Side-chain substitutions in a minibinder against a Stage 0 sporulation protein A homolog

The target was the Stage 0 sporulation protein A homolog from Lachnospira.

Target sequence: MDKKILIIDDDKMILKLADYVLKDEYEVKCASSGIDGIDMIQDFEPDLIMLDIEMPMMNGFEVMSLVKQNKKWNRIPILMFTSSADRETVLKAKRLGVNDYIVKPFLPEKLLESVEKTFGRNAHK

Starting binder sequence: MSEAERRRLERQAKRMKRLAKRLVRLIRRIWGKDGDPELGERLARKARGAAAEKIAAVERRIAQ

Modelled complex:
Amino acid sequence: MDKKILIIDDDKMILKLADYVLKDEYEVKCASSGIDGIDMIQDFEPDLIMLDIEMPMMNGFEVMSLVKQNKKWNRIPILMFTSSADRETVLKAKRLGVNDYIVKPFLPEKLLESVEKTFGRNAHK
Amino acid sequence: MSEAERRRLERQAKRMKRLAKRLVRLIRRIWGKDGDPELGERLARKARGAAAEKIAAVERRIAQ
Repeated sequence: MDKKILIIDDDKMILKLADYVLKDEYEVKCASSGIDGIDMIQDFEPDLIMLDIEMPMMNGFEVMSLVKQNKKWNRIPILMFTSSADRETVLKAKRLGVNDYIVKPFLPEKLLESVEKTFGRNAHK
Repeated sequence: MSEAERRRLERQAKRMKRLAKRLVRLIRRIWGKDGDPELGERLARKARGAAAEKIAAVERRIAQ
């Protein structure tokens, strides 16, 4: 019932927006770097990870690669934030097993729809 | 080129080195702990190598 969402993005405004939109229905924690995000997974045990691609030092693909190679965590759905929907980026994300992606900039209702879709509550497209 | 920019890059490189060490320890703890020490070491080496390349690029800019 209280699904847990971990949001990993170095952009403070994205973290504030996502927290604001999601916190009424979900338990939300935010991390401002890939390393901090990974450190939080073990104790928080998220049901969904929302993950920015473009982060300094450790980008979202590097985070996802590590998560997918952990037997306890490889089934956690991942939604990726991206500034680009170009073919190469989409194909790479799909090859690594993301569940969906959200192109920035996005509206609050789009964020909520994507989360609900990922948890299996179909938001009709 | 500017002294301020050089100092900024130096702080960035120092922070990157600290984060890389933290990442390697985290990988070894999490992936090596419950059953696959060889995977943990492989992932740690990969992460260390990737970080070293990023750090070296910043350090080359500082040296120029």

All structures and outcomes described here were computed rather than measured, and real binding may differ from these predictions.

The first round made the substitution D34→W at the end of the binder's first helix, and predicted affinity was much lower. The aspartate had formed a salt bridge with target K72. With tryptophan, the binder could not be placed reliably, perhaps because a bulky ring suited this polar target loop poorly. The starting design remained the reference, the best design so far and the basis for the next substitution.

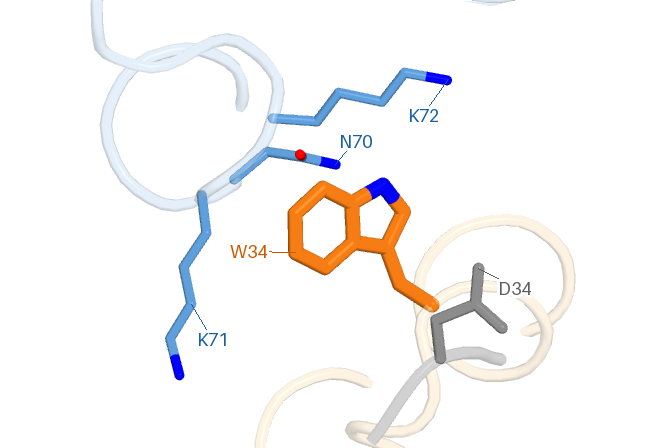
D34→W beside target N70, K71 and K72, with the old side chain in gray, the new one in orange and target residues in blue. Here and below, any dashes link polar atoms that lie close in one sampled model; some don't hold up in repeat predictions, and the text doesn't count them.

In the second round, L43→I in the binder's second helix was predicted to impair binding. The leucine had rested against target L66, and the variant gave no dependable model of the complex. Isoleucine is the same size and similarly hydrophobic but branches closer to the backbone, which suggests that shape mattered here.

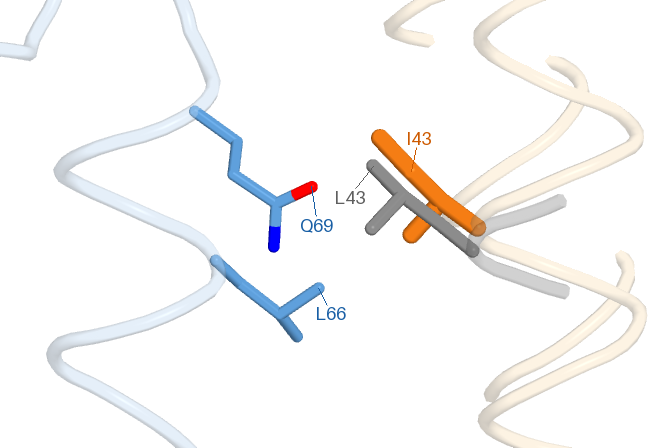
L43→I with target L66 and Q69.

The third round tried L43→M at the same binder position and brought a large predicted loss. Methionine offered a longer, unbranched chain in place of the leucine that met target L66, but the binding geometry became uncertain. A flexible side chain may have been a poor replacement for a compact one.

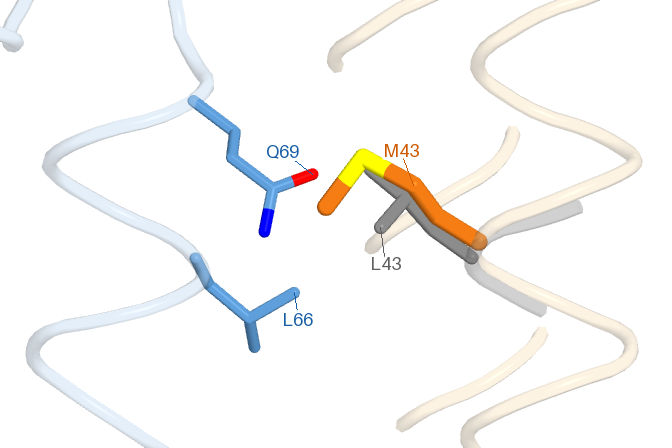
L43→M near target L66 and Q69.

With R29→K in the binder's first helix, the fourth round left predicted affinity essentially unchanged. The arginine had made a salt bridge with target D39 and a hydrogen bond to target Q42, whereas lysine held no lasting contact despite its similar charge. Those polar interactions apparently contributed little, and the substitution was not retained.

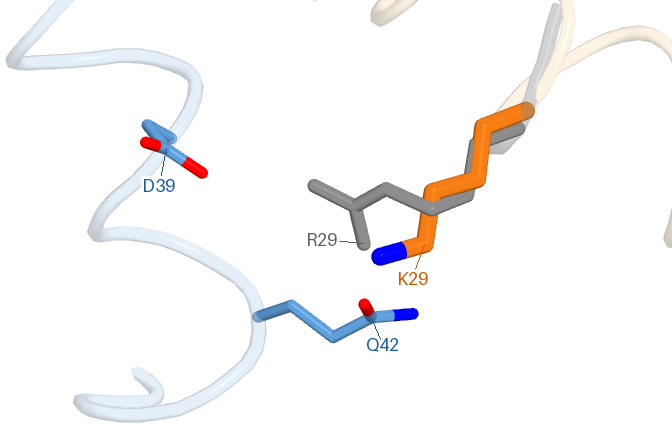
R29→K with target D39 and Q42.

The fifth round placed L26→Y in the binder's first helix, which was predicted to impair binding severely. The leucine had lain against target I38 and D39. No trustworthy arrangement emerged for the tyrosine variant, whose rigid ring and hydroxyl group may have been hard to accommodate against the target helix.

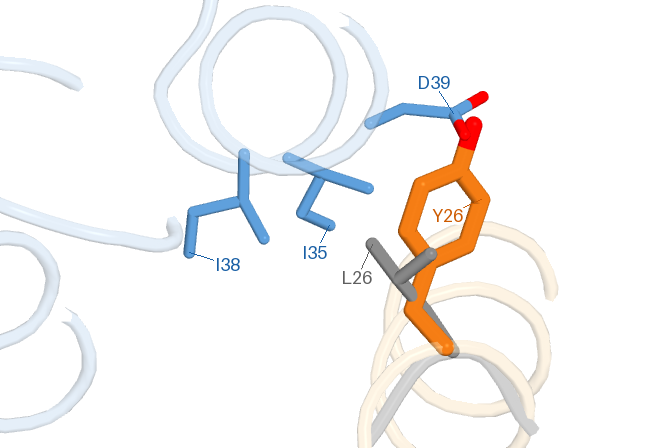
L26→Y, with the variant laid onto the earlier design's pose, beside target I35, I38 and D39.

The sixth round returned to the binder's second helix with L43→F, and predicted affinity fell far below that of the reference. The model was too uncertain to show whether the ring could take over the contact with target L66. Isoleucine, methionine and phenylalanine had now all fared worse than leucine, so hydrophobicity alone seemed insufficient at this position.

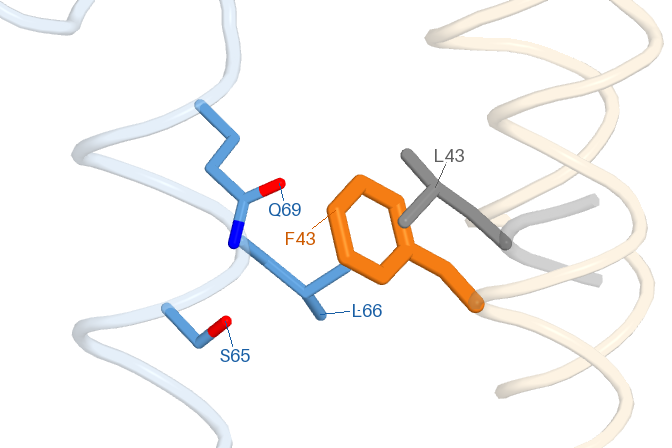
L43→F with target S65, L66 and Q69.

In the seventh round, D34→Q at the end of the binder's first helix was predicted to improve binding. The salt bridge with target K72 gave way to glancing contacts with target N70, K71 and K72. Elsewhere, binder R29 lost its hydrogen bond to target Q42, and binder W31 lost one to the backbone of target L66. These changes do not readily explain the gain, although a flexible amide may have suited the polar loop better than either a short carboxylate or a tryptophan ring. This variant became the reference.

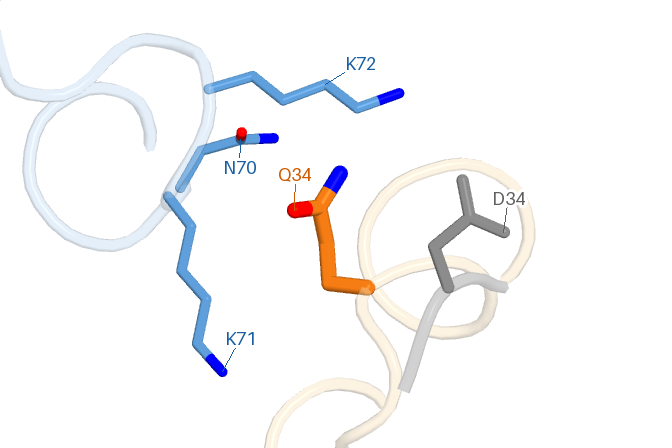
D34→Q beside target N70, K71 and K72.

The eighth round introduced K54→H in the binder's second helix, at a large predicted loss. Lysine had both donated a hydrogen bond to the backbone of target M57 and formed a salt bridge with target E62. Histidine is shorter and mostly uncharged at neutral pH, so it probably could not fill this double role, though its actual contacts could not be established.

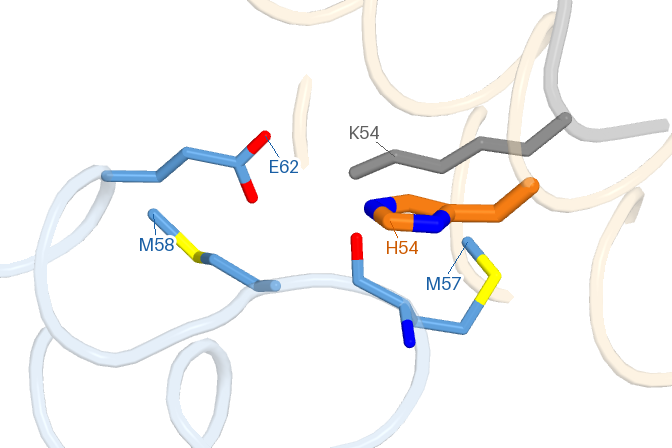
K54→H with target M57, M58 and E62.

In the ninth round, L19→A in the binder's first helix gave higher predicted affinity. Leucine had touched target I35 and M57 in the reference, and alanine kept only the contact with M57. Farther along the helix, binder Q34 gained a hydrogen bond to the backbone of target K71. The smaller side chain may have let the helix settle more favorably, and alanine is also a good helix former. The substitution was carried forward alongside D34→Q.

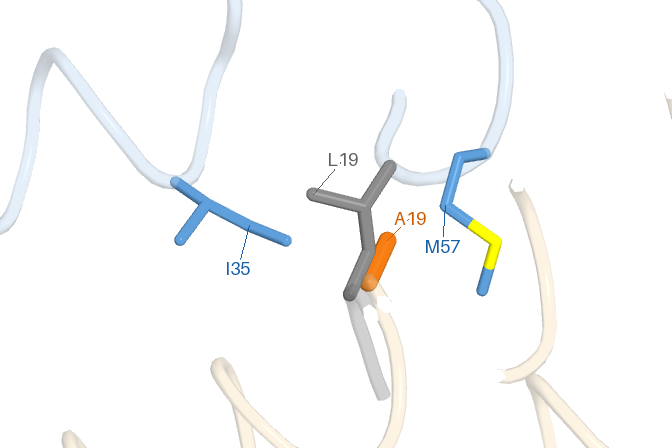
L19→A near target I35 and M57.

The tenth round tested R22→L, also in the binder's first helix, and predicted affinity was lower. Arginine had leaned on target I35 while forming salt bridges with target D36 and D39; leucine made no persistent contact. Binder L26 picked up target I35 and binder Q34 picked up target K72, but Q34 lost its hydrogen bond to the target K71 backbone. Binder W31 also lost its contact with target I38 and its hydrogen bond to the target Q69 backbone. The acidic patch appeared to favor a long, positive side chain, and arginine stayed.

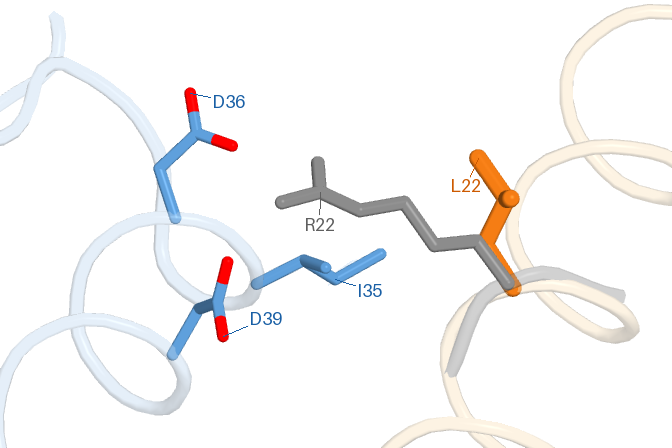
R22→L with target I35, D36 and D39.

A large predicted loss followed L23→W in the eleventh round. This leucine in the binder's first helix had nestled against target I35 and M58, in the hydrophobic middle of the site. The variant had no well-defined position on the target, plausibly because the indole ring needed more room than the two surfaces allowed.

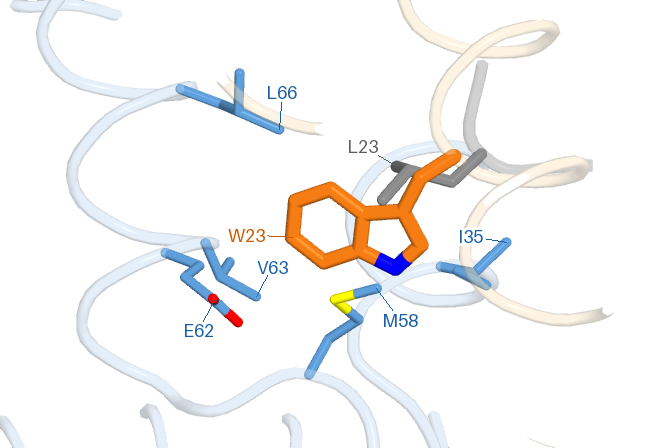
L23→W among target I35, M58, E62, V63 and L66.

The twelfth round made D36→E in the loop between the binder's helices, and predicted affinity was much higher. The aspartate had made no sustained contact with the target, whereas glutamate, longer by a methylene group, lay against target K71. Binder Q34 gained contact with target K72 and lost its hydrogen bond to the target K71 backbone, while binder W31 lost contact with target I38 and W73. The extra reach toward a lysine-bearing loop may account for the gain, although the new contact was not modelled as a salt bridge. The reference now carried L19→A, D34→Q and D36→E.

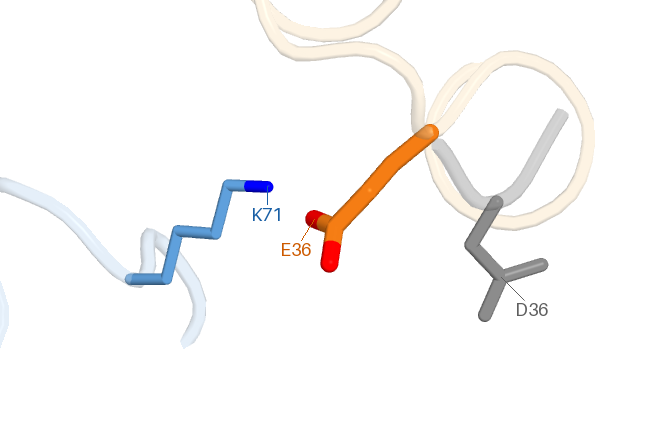
Binder D36→E beside target K71.

In the thirteenth round, A51→F in the binder's second helix was predicted to impair binding. Alanine had only grazed target M57. Phenylalanine made fuller contact with it, and binder R15 came against the same methionine. The added contacts do not explain the loss, but they show that more contact need not mean a better prediction.

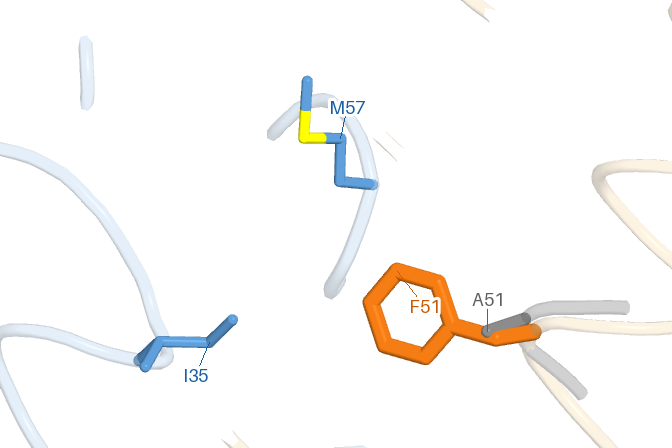
A51→F with target I35 and M57.

The fourteenth round reversed a charge in the binder's first helix with R15→E, and predicted affinity stayed about the same. Neither the arginine in the reference nor the new glutamate engaged the target consistently, which probably explains the indifference to charge. The reference kept its arginine.

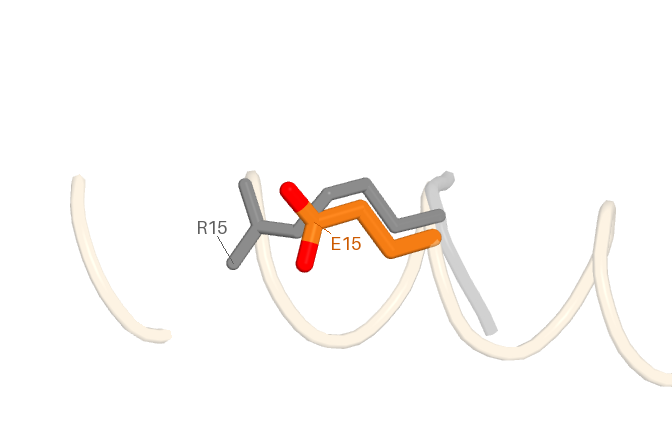
R15→E, with no target residue close enough to be drawn.

The fifteenth round, A50→E in the binder's second helix, produced a predicted loss. Alanine had sat just within reach of target E62, so the substitution brought like charges close together. Binder E36 gained a salt bridge with target K71, but repulsion near target E62 seems to have outweighed any benefit.

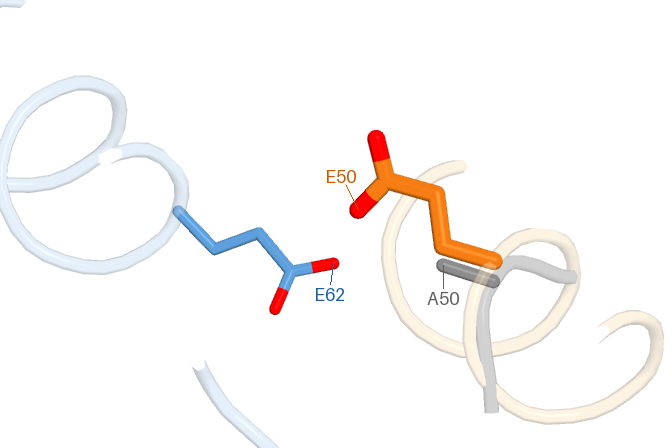
A50→E near target E62.

For L23→F in the binder's first helix, tried in the sixteenth round, predicted affinity was far lower. Leucine's fit against target I35 and M58 was replaced by a complex too uncertain to interpret. Phenylalanine is smaller than tryptophan, yet it fared similarly, suggesting that this space suited a branched aliphatic chain better than an aromatic ring.

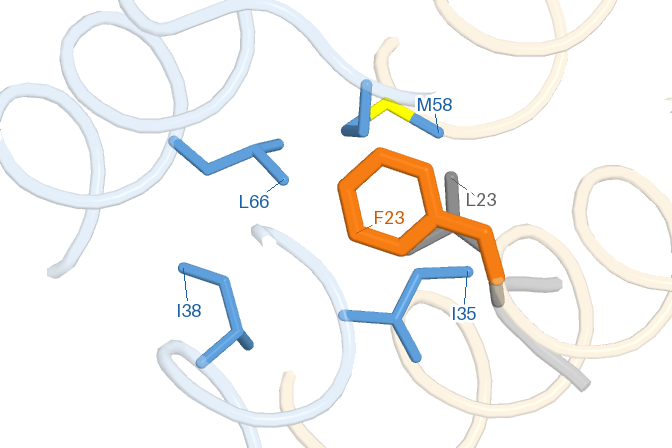
L23→F among target I35, I38, M58 and L66.

The seventeenth round put L26→K into the binder's first helix and was predicted to impair binding greatly. Leucine had contacted target I38 and D39, and although lysine could in principle pair with that aspartate, no reliable binding mode was found. Together with the tyrosine result, this suggested a need for a nonpolar side chain of moderate size.

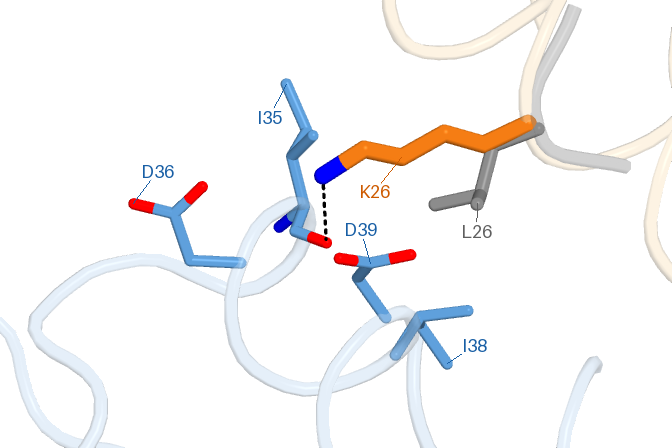
L26→K with target I35, D36, I38 and D39.

The best design overall was the reference established in the twelfth round. It combined L19→A, D34→Q and D36→E, and its predicted affinity was much higher than that of the starting design.

Final binder sequence: MSEAERRRLERQAKRMKRAAKRLVRLIRRIWGKQGEPELGERLARKARGAAAEKIAAVERRIAQ

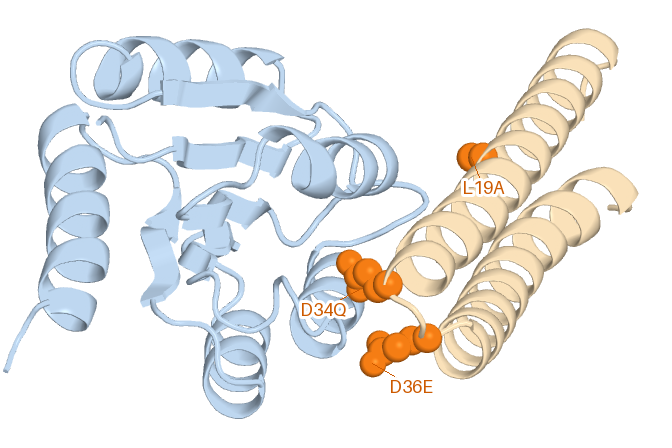
The whole final complex, with the target in pale blue, the binder in pale orange and the side chains that differ from the start as orange spheres.

Against this target, the predictions favored a closely fitted hydrophobic center. Binder M16 and A19 met target M57, binder L23 met target I35 and M58, and binder L26 met target I38 and D39. Binder I27, W31 and L43 gathered around target L66, with W31 also touching target N70 and hydrogen bonding to the target Q69 backbone, while binder I30 lay against target W73. Leucine was preferred to every alternative tried at binder positions 23, 26 and 43, and alanine to leucine at 19. Binder positions 16, 27, 30 and 31 were never varied, so their importance rests on modelled contacts alone.

Around that center, the predictions favored long polar side chains matched to their surroundings: binder R22 for target D36 and D39, binder K54 for target E62 and the M57 backbone, and binder Q34 and E36 for the target loop from N70 to K72, where Q34 hydrogen bonded to N70 in the final model. They disfavored aromatic rings at binder positions 23, 26, 34, 43 and 51, lysine at 26, loss of the positive side chain at 22 or 54, and a negative charge at 50, next to target E62.